Client: An aspartate on one helix puts a negative charge beside a largely hydrophobic patch of this target, a DUF6894 domain-containing protein from Sphingomonas. The binder is a nanobody.

Target sequence: MRYFFHINDGKDLRDSVGVEFASTHEARLQAVQTAGALIADNAHQFWAAEEWSMVVTDADNLILFMLTFNGTMAPAAEQLIRLPQHFLPQIGIPRSGA

Starting nanobody: QVQLQESGGGLVQAGGSLRLSCTTSGLNLSNRPISWFRQAPGEEREFVGAIKYSDGSTDYADSVKGRFTISRDNAKNTFYLQMNSLKTEDTAVYYCAASALPLYRSLNFVTYWGQGTQVTVSS

In silico complex, binder last:
């Protein structure tokens, strides 16, 4: 079956060529590898858009599956969010056991 | 910095042979094919062939199958395009390219290009 890998990274990149795979499982594995490589290659532009997406379709534009990748900034001006203290599991503070 | 650099272009008679080289640096090749594209004057760039680093498998455009062979030298991150039985229609600027699997056949998904090397096949 032929799968078409359409990417939006702030620009719409349509796949008119497609790739044959024997199964959807193989297509999903290749999609993850491809997404990782493309995001890494274009890391400096990642934050220019709200979302990076890959929509994989058949030849009739039926959506078979999709991947999304998002970055989210912490609210720097209004509050600071910290990892909870129990991510630091060794609390050797003595207690009065009296 | 990622760099792709072609060499080995030149003038050759029809029926002759020529070998192009592509030297890569700054690129992690483990999930990445190296492709060759070519562009004749007034034409769009077209896919010539690709080699996957991971297993060495190759894929070729129909117009060059049986005449062109892609190989690599693992020790130097160098890839070769061996062109045999050259025809005048093979005259073009040849580009080395990197893209993500499986999208190596489409120039839309090339993320790194070399500067190109001219191949001229005279009759």
């Amino acid at each position: 079956m032929r799968y078409f890998f359409h990417i939006n990274d702030g620009k719409d990149l349509r796949d008119s060529v497609g790739v044959e795979f024997a199964s959807t499982h193989e297509a999903r594995l290749q999609a993850v590898q491809t997404a990782g490589a493309l995001i890494a290659d274009n890391a400096h532009q990642f934050w220019a858009a709200e979302e990076w997406s890959m929509v994989v379709t058949d030849a009739d534009n039926l959506i078979l599956f999709m991947l999304t990748f998002n970055g989210t900034m912490a609210p720097a001006a209004e509050q600071l969010i910290r990892l909870p203290q129990h991510f630091l599991p060794q609390i050797g503070i003595p207690r009065s056991g009296a | 910095q990622v760099q792709l650099q072609e060499s080995g272009g030149g003038l050759v008679q029809a029926g002759g042979s020529l070998r192009l080289s592509c030297t890569t640096s700054g690129l992690n090749l483990s999930n990445r094919p190296i492709s060759w594209f070519r562009q004749a004057p007034g034409e769009e760039r077209e896919f010539v062939g690709a080699i996957k680093y991971s297993d060495g498998s190759t894929d070729y455009a129909d117009s060059v199958k049986g005449r062109f062979t892609i190989s690599r030298d693992n020790a130097k991150n160098t890839f070769y395009l061996q062109m045999n039985s050259l025809k005048t229609e093979d005259t073009a600027v040849y580009y080395c390219a990197a893209s993500a699997l499986p999208l190596y056949r489409s120039l839309n998904f090339v993320t790194y290009w070399g500067q190109g090397t001219q191949v001229t096949v005279s009759s």

How do they meet?

Consultant: Numbering is sequential along each chain, with no antibody scheme. The aspartate is target Asp41, which pairs with the nanobody's CDR1, while CDR3 reaches across the helix and the nearby strands and loop. All structures and outcomes here are model predictions, so experiments could tell a different story.

Client: Every change is in the nanobody, and each design is compared with the best so far, the parent sequence. What about p.Arg105Asp in CDR3, where the arginine rests against target Val17?

Consultant: Computed binding goes down sharply, and the model finds no reliable placement. An acid here may be repelled by target Asp15, in the same loop as Val17.

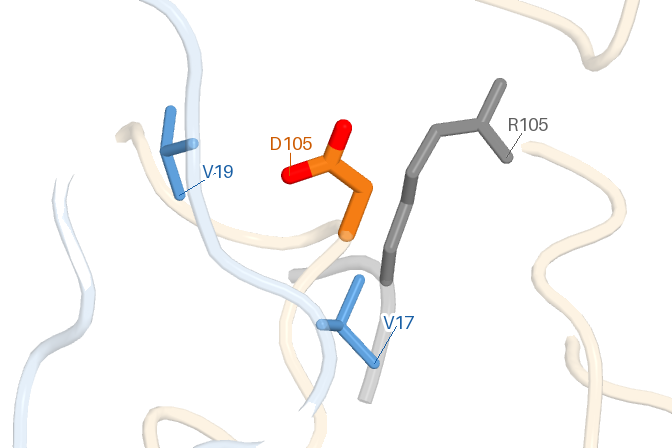
The p.Arg105Asp change near target Val17 and Val19, with the old side chain gray, the new one orange and target residues blue. Only one of the repeated predictions is pictured each time, with dashes for its possible hydrogen bonds; the text counts only contacts that most of the models share.

Client: Arg32 in CDR1 forms a salt bridge with target Asp41. How does p.Arg32Met fare?

Consultant: It ranks far lower, with no dependable binding mode. Methionine is long but uncharged, so losing the salt bridge is the likely cause.

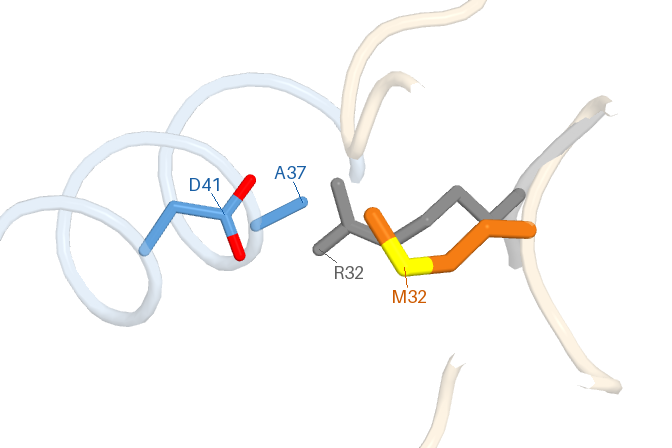
The p.Arg32Met variant superimposed on the earlier pose, beside target Ala37 and Asp41.

Client: Thr111 in CDR3 touches that same aspartate and hydrogen-bonds to it. And p.Thr111Gln?

Consultant: It is predicted to be deleterious, and the pose becomes uncertain. Glutamine can donate a hydrogen bond too, but it may be too long for this gap.

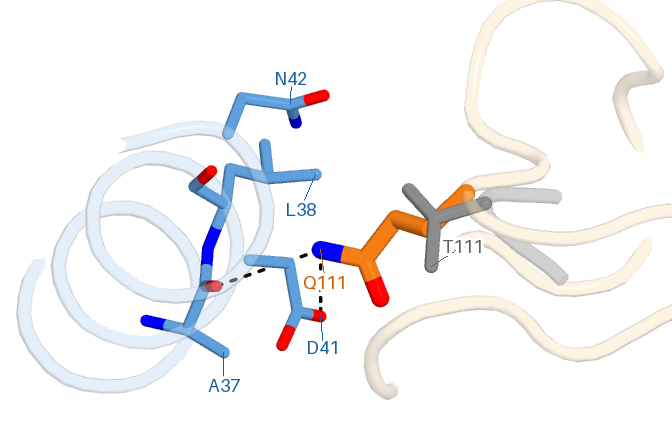
The p.Thr111Gln change with target Ala37, Leu38, Asp41 and Asn42.

Client: Leu101 in CDR3 has a backbone hydrogen bond to target Thr34. What does p.Leu101Gly do?

Consultant: Computed binding goes up, making this the parent sequence. The glycine only grazes target Thr34 and Ala37, but the nanobody shifts. Its Ala100 gains target Ala37, Pro102 gains Gln33 and Leu103 gains Gln30, while some contacts with target Ile7, Val19 and Thr34 go. Removing the side chain may let CDR3 settle better against the helix.

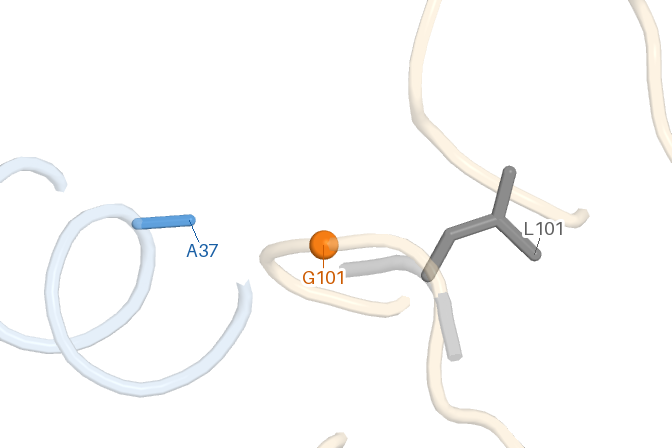
The p.Leu101Gly change near target Ala37, with the old binder superimposed on the new pose.

Client: What about p.Ser106Leu? This CDR3 serine hydrogen-bonds to target Asp15.

Consultant: It is predicted to be neutral and is not kept. Leucine spreads over target Phe5, Asp15, Val17, Gly18 and Val19, but the hydrogen bond goes, as do contacts from nanobody Asn108 to target Leu13 and from Tyr112 to Asp41. Gains and losses may cancel.

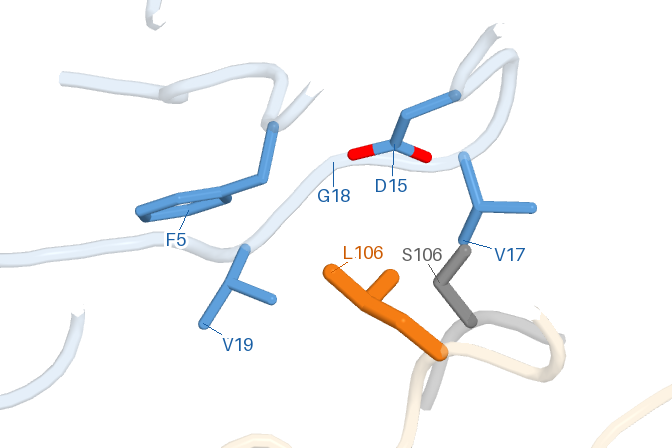
The p.Ser106Leu change with target Phe5, Asp15, Val17, Gly18 and Val19.

Client: Back at Thr111, with its hydrogen bond to target Asp41, how does p.Thr111Ser compare?

Consultant: The design ranks higher and becomes the parent sequence. Serine keeps both the bond and the close contact, although nanobody Pro102 and Leu103 lose some contact with the helix. A short hydroxyl side chain seems to suit the aspartate, perhaps more easily without threonine's methyl group.

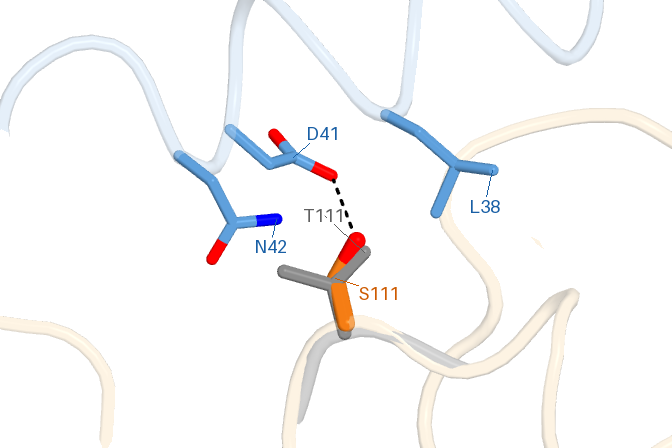
The p.Thr111Ser change beside target Leu38, Asp41 and Asn42.

Client: Take p.Arg105Tyr, p.Ser106Asn and p.Phe109Tyr together, all in CDR3. Arg105 touches target Val17, Ser106 bonds to Asp15, and Phe109 lies against Phe5, Val19 and Thr34.

Consultant: Computed binding goes down. Both tyrosines hydrogen-bond to target Asp15, and Asn106 bonds to the backbone of target Arg14. Tyr109 also reaches target Ile7 and the Phe5 backbone, while nanobody Asn108 loses its hold on both. The new polar bonds may not repay the displaced contacts, but no single change can be blamed.

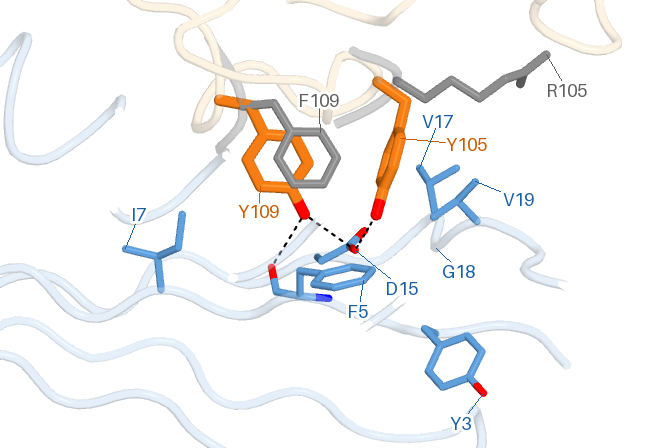
The p.Phe109Tyr and p.Arg105Tyr changes with target residues including Phe5, Ile7, Asp15 and Val17.

Client: Tyr112, at the end of CDR3, leans on target Asp41. What happens with p.Tyr112Asn?

Consultant: It is predicted to be strongly deleterious, leaving no trustworthy pose. A small amide probably cannot replace the broad surface of an aromatic ring.

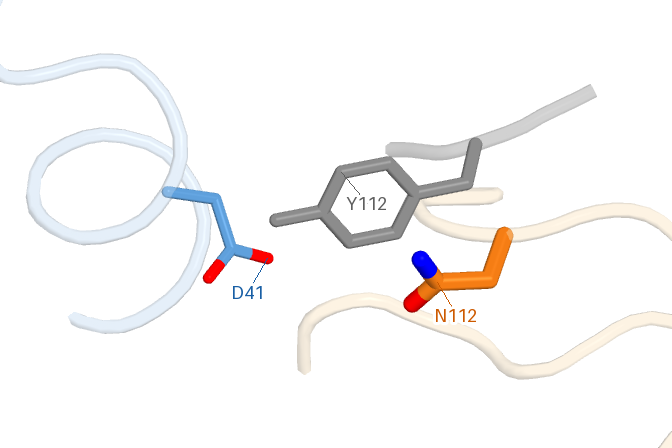
The p.Tyr112Asn change beside target Asp41.

Client: How about combining p.Arg105Ala, p.Phe109Leu and p.Ser111Gly? The old residues meet, respectively, target Val17, the patch of Phe5, Val19 and Thr34, and Asp41.

Consultant: That ranks far lower, and the nanobody cannot be placed reliably. Every side chain shrinks and the hydroxyl facing Asp41 disappears. Any of those losses could matter.

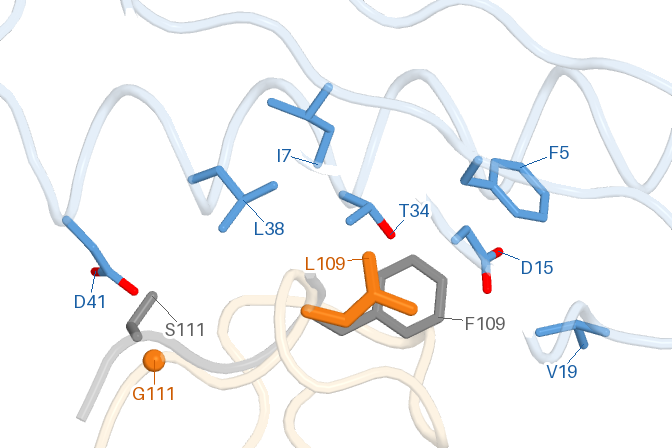
The p.Phe109Leu and p.Ser111Gly changes with target residues including Phe5, Val19, Thr34 and Asp41.

Client: Leu107 in CDR3 has no lasting contact with the target. Does p.Leu107Arg matter?

Consultant: It is predicted to be beneficial and joins the parent sequence. The arginine only brushes target Arg14, so the contacts explain little. A charged side chain may simply suit an exposed position better than leucine.

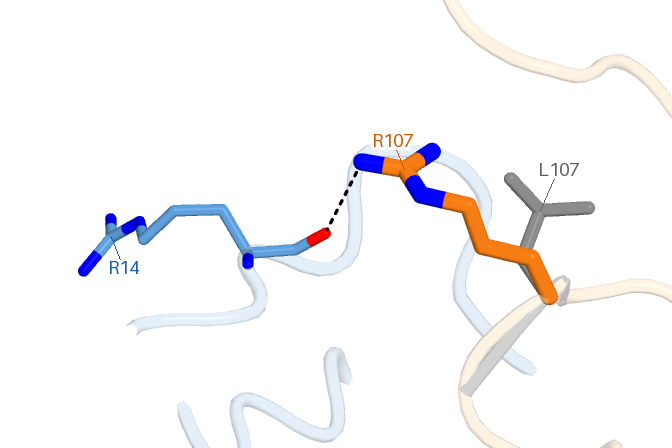
The p.Leu107Arg change near target Arg14.

Client: And p.Leu103Ile, where the CDR3 leucine sits against target Phe21?

Consultant: Computed binding goes down. Isoleucine touches target Val19 and Gln30 instead. Its branch lies closer to the backbone, and with these neighbours the new contacts may not make up for leaving Phe21.

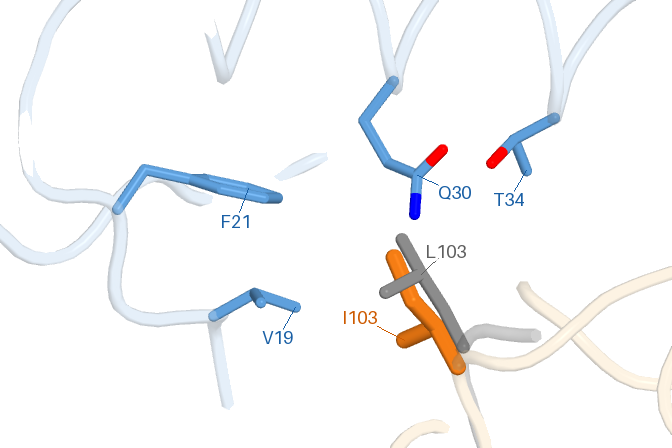
The p.Leu103Ile change with target Val19, Phe21, Gln30 and Thr34.

Client: Consider p.Leu103Glu, p.Phe109Trp and p.Ser111Val together. Leu103 meets target Phe21, Phe109 meets Phe5, Val19 and Thr34, and Ser111 bonds to Asp41.

Consultant: The combination is predicted to be highly deleterious, and no clear pose emerges. It puts a charge by a hydrophobic surface, enlarges a ring and removes a hydrogen-bond donor. Each is a plausible cause, but their effects cannot be separated.

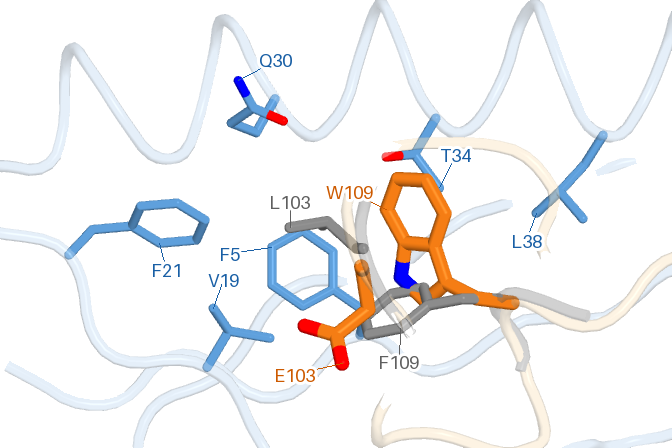
The p.Phe109Trp and p.Leu103Glu changes, superimposed on the earlier pose, with target residues including Phe5, Phe21 and Thr34.

Client: What of p.Leu103Ile, p.Ser106Leu and p.Tyr112Phe? Leu103 touches target Phe21, Ser106 bonds to Asp15, and Tyr112 now rests on Asp41 and bonds to its side chain and backbone.

Consultant: This ranks higher, and all three enter the parent sequence. Ile103 meets target Val19 and Gln30, and Leu106 covers Asp15, Val17, Gly18 and Val19, while nanobody Phe109 gives up Val19. Phe112 stays against target Asp41 without the hydrogen bonds. Alone, in earlier parents, the isoleucine ranks lower and the leucine is neutral. They may cooperate around Val19, or the phenylalanine may supply the gain, but it is never tested alone.

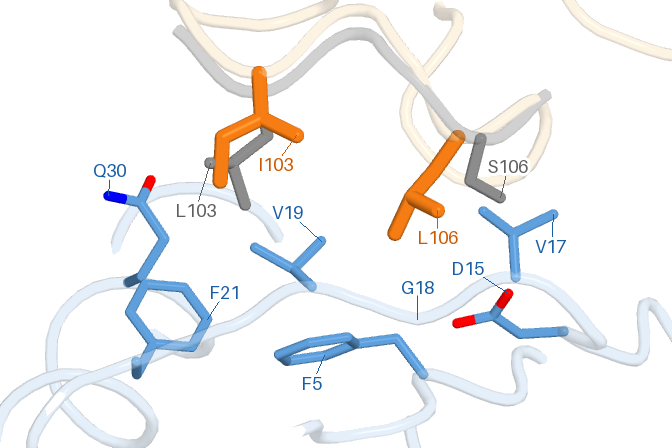
The p.Ser106Leu and p.Leu103Ile changes with target residues including Asp15, Val17, Val19 and Gln30.

Client: With Phe112 lying against target Asp41, what does p.Phe112Glu do?

Consultant: Computed binding goes down steeply. Glutamate makes no stable contact, and nanobody Arg107 and Asn108 lose bonds to the backbone of target Arg14 and Phe5. As with asparagine, the ring is gone, and charge repulsion from Asp41 probably adds to the cost.

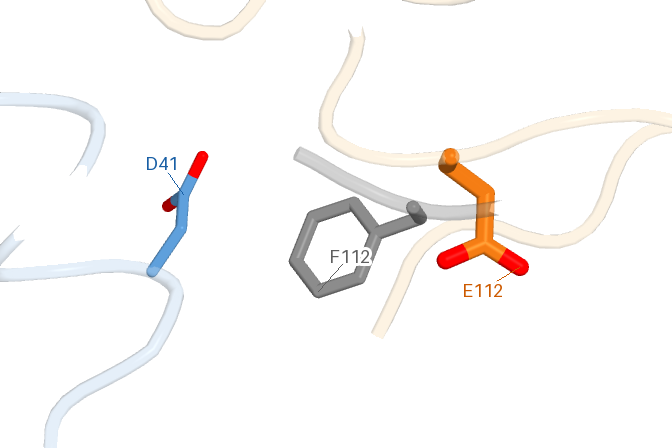
The p.Phe112Glu change beside target Asp41.

Client: Asn28 in CDR1 makes no sustained target contact. How does p.Asn28Asp rank?

Consultant: About level, so the parent sequence stays. The aspartate also remains clear of the target, which probably explains why its charge is tolerated.

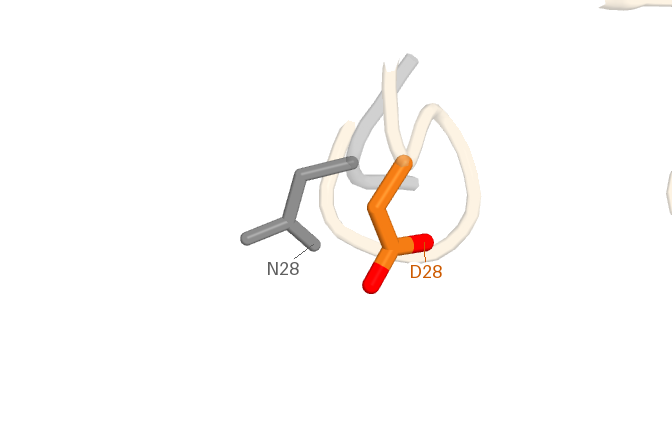
The p.Asn28Asp change, with no target residue near enough to be drawn.

Client: Leu106 covers target Asp15, Val17, Gly18 and Val19. What about p.Leu106Met?

Consultant: It ranks much lower. Methionine touches the same residues, so the contacts do not account for the drop. Its flexible, unbranched chain may fit this surface less snugly.

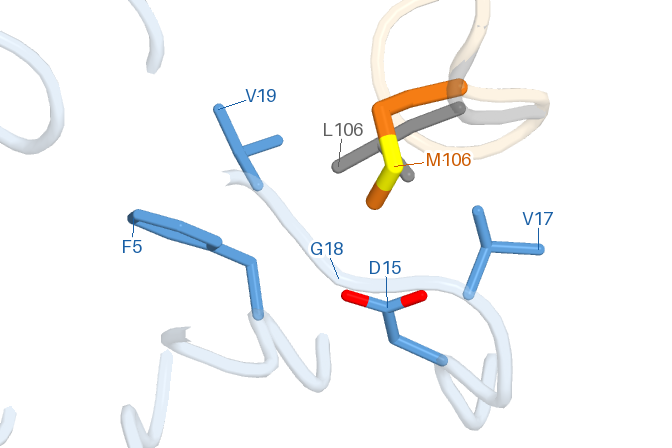
The p.Leu106Met change with target Phe5, Asp15, Val17, Gly18 and Val19.

Client: Suppose p.Asn31His, p.Phe109Arg and p.Phe112Tyr come together. Asn31 in CDR1 has no regular target partner, Phe109 touches target Phe5 and Thr34, and Phe112 touches Asp41.

Consultant: Computed binding goes down a long way. His31 stays out of contact and Tyr112 still meets target Asp41. Arg109 touches target Ile7 and bonds to the backbone of Phe5 and Leu13. The pose shifts, drawing nanobody Leu106 off target Gly18 and Val19. A charge in the ring's hydrophobic site is a reasonable suspect, though it is not isolated.

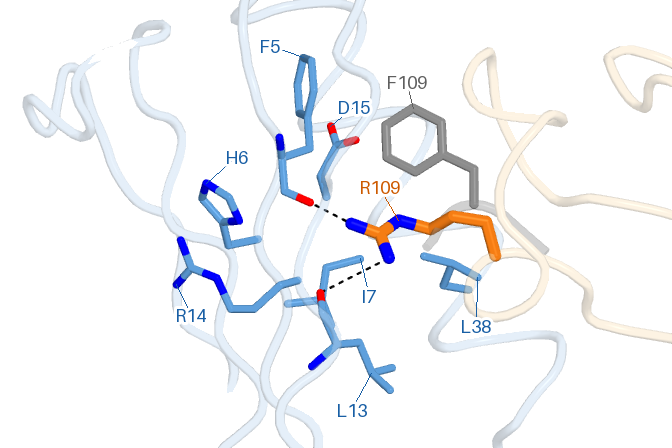
The p.Phe109Arg change with target residues including Phe5, Ile7, Leu13 and Asp15.

Client: And p.Leu106Arg, replacing the leucine that spans target Asp15, Val17, Gly18 and Val19?

Consultant: It is predicted to be strongly deleterious. Arginine forms a salt bridge with target Asp15 and keeps Val17 and Val19, but loses Gly18. Like methionine, it is long and flexible, and the charge pairing apparently cannot compensate for a poorer fit.

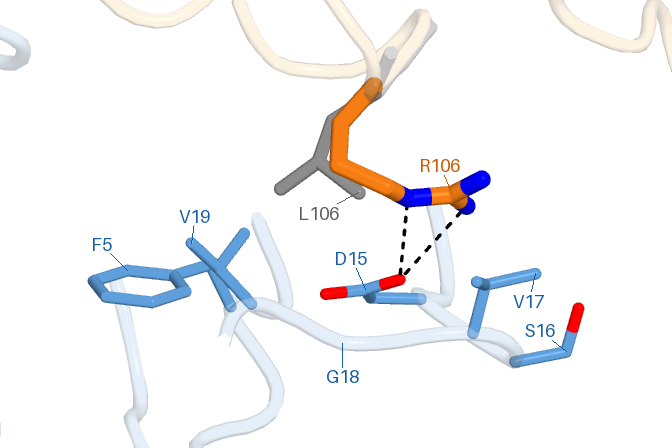
The p.Leu106Arg change with target residues including Asp15, Val17, Gly18 and Val19.

Client: Which design is best overall?

Consultant: The one carrying p.Leu101Gly, p.Leu103Ile, p.Ser106Leu, p.Leu107Arg, p.Thr111Ser and p.Tyr112Phe. It ranks far higher than the start, with a confidently predicted interface.

Final nanobody: QVQLQESGGGLVQAGGSLRLSCTTSGLNLSNRPISWFRQAPGEEREFVGAIKYSDGSTDYADSVKGRFTISRDNAKNTFYLQMNSLKTEDTAVYYCAASAGPIYRLRNFVSFWGQGTQVTVSS

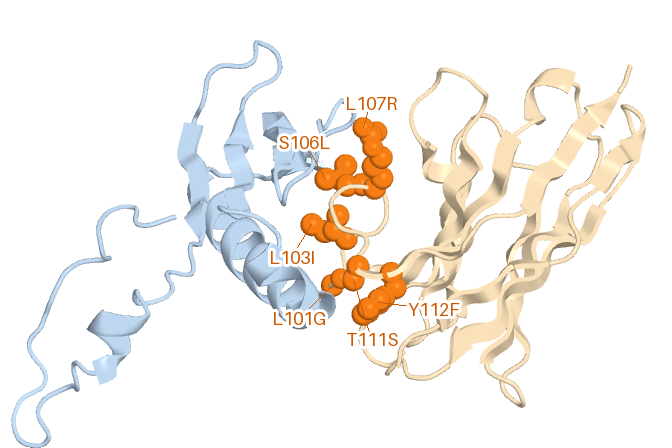
The whole final complex, with the target pale blue, the binder pale orange and side chains that differ from the start as orange spheres.

Client: So what does this target want from a binder?

Consultant: Around target Asp41, the predictions favor a salt bridge from nanobody Arg32, a small hydroxyl at 111 and an aromatic ring at 112. Along the helix, they favor glycine at 101, with Ala100 against target Ala37 and Leu38.

Across the neighbouring surface, they favor hydrophobic side chains of particular shapes: Phe109 against target Phe5 and Thr34, and Ile103 and Leu106 around target Val19, a pair that gains only together with Phe112. In the final model, nanobody Arg107 and Asn108 add hydrogen bonds to the target backbone at Arg14, Phe5 and Leu13.

They disfavor acids at 105 or 112, removing the charge at 32, a longer side chain at 111, and methionine or arginine at 106. Replacing Phe109 also looks risky, though it is only ever changed alongside other residues. An added hydrogen bond or salt bridge is not enough to raise predicted binding here, and it seems to matter more that each side chain fits its surroundings.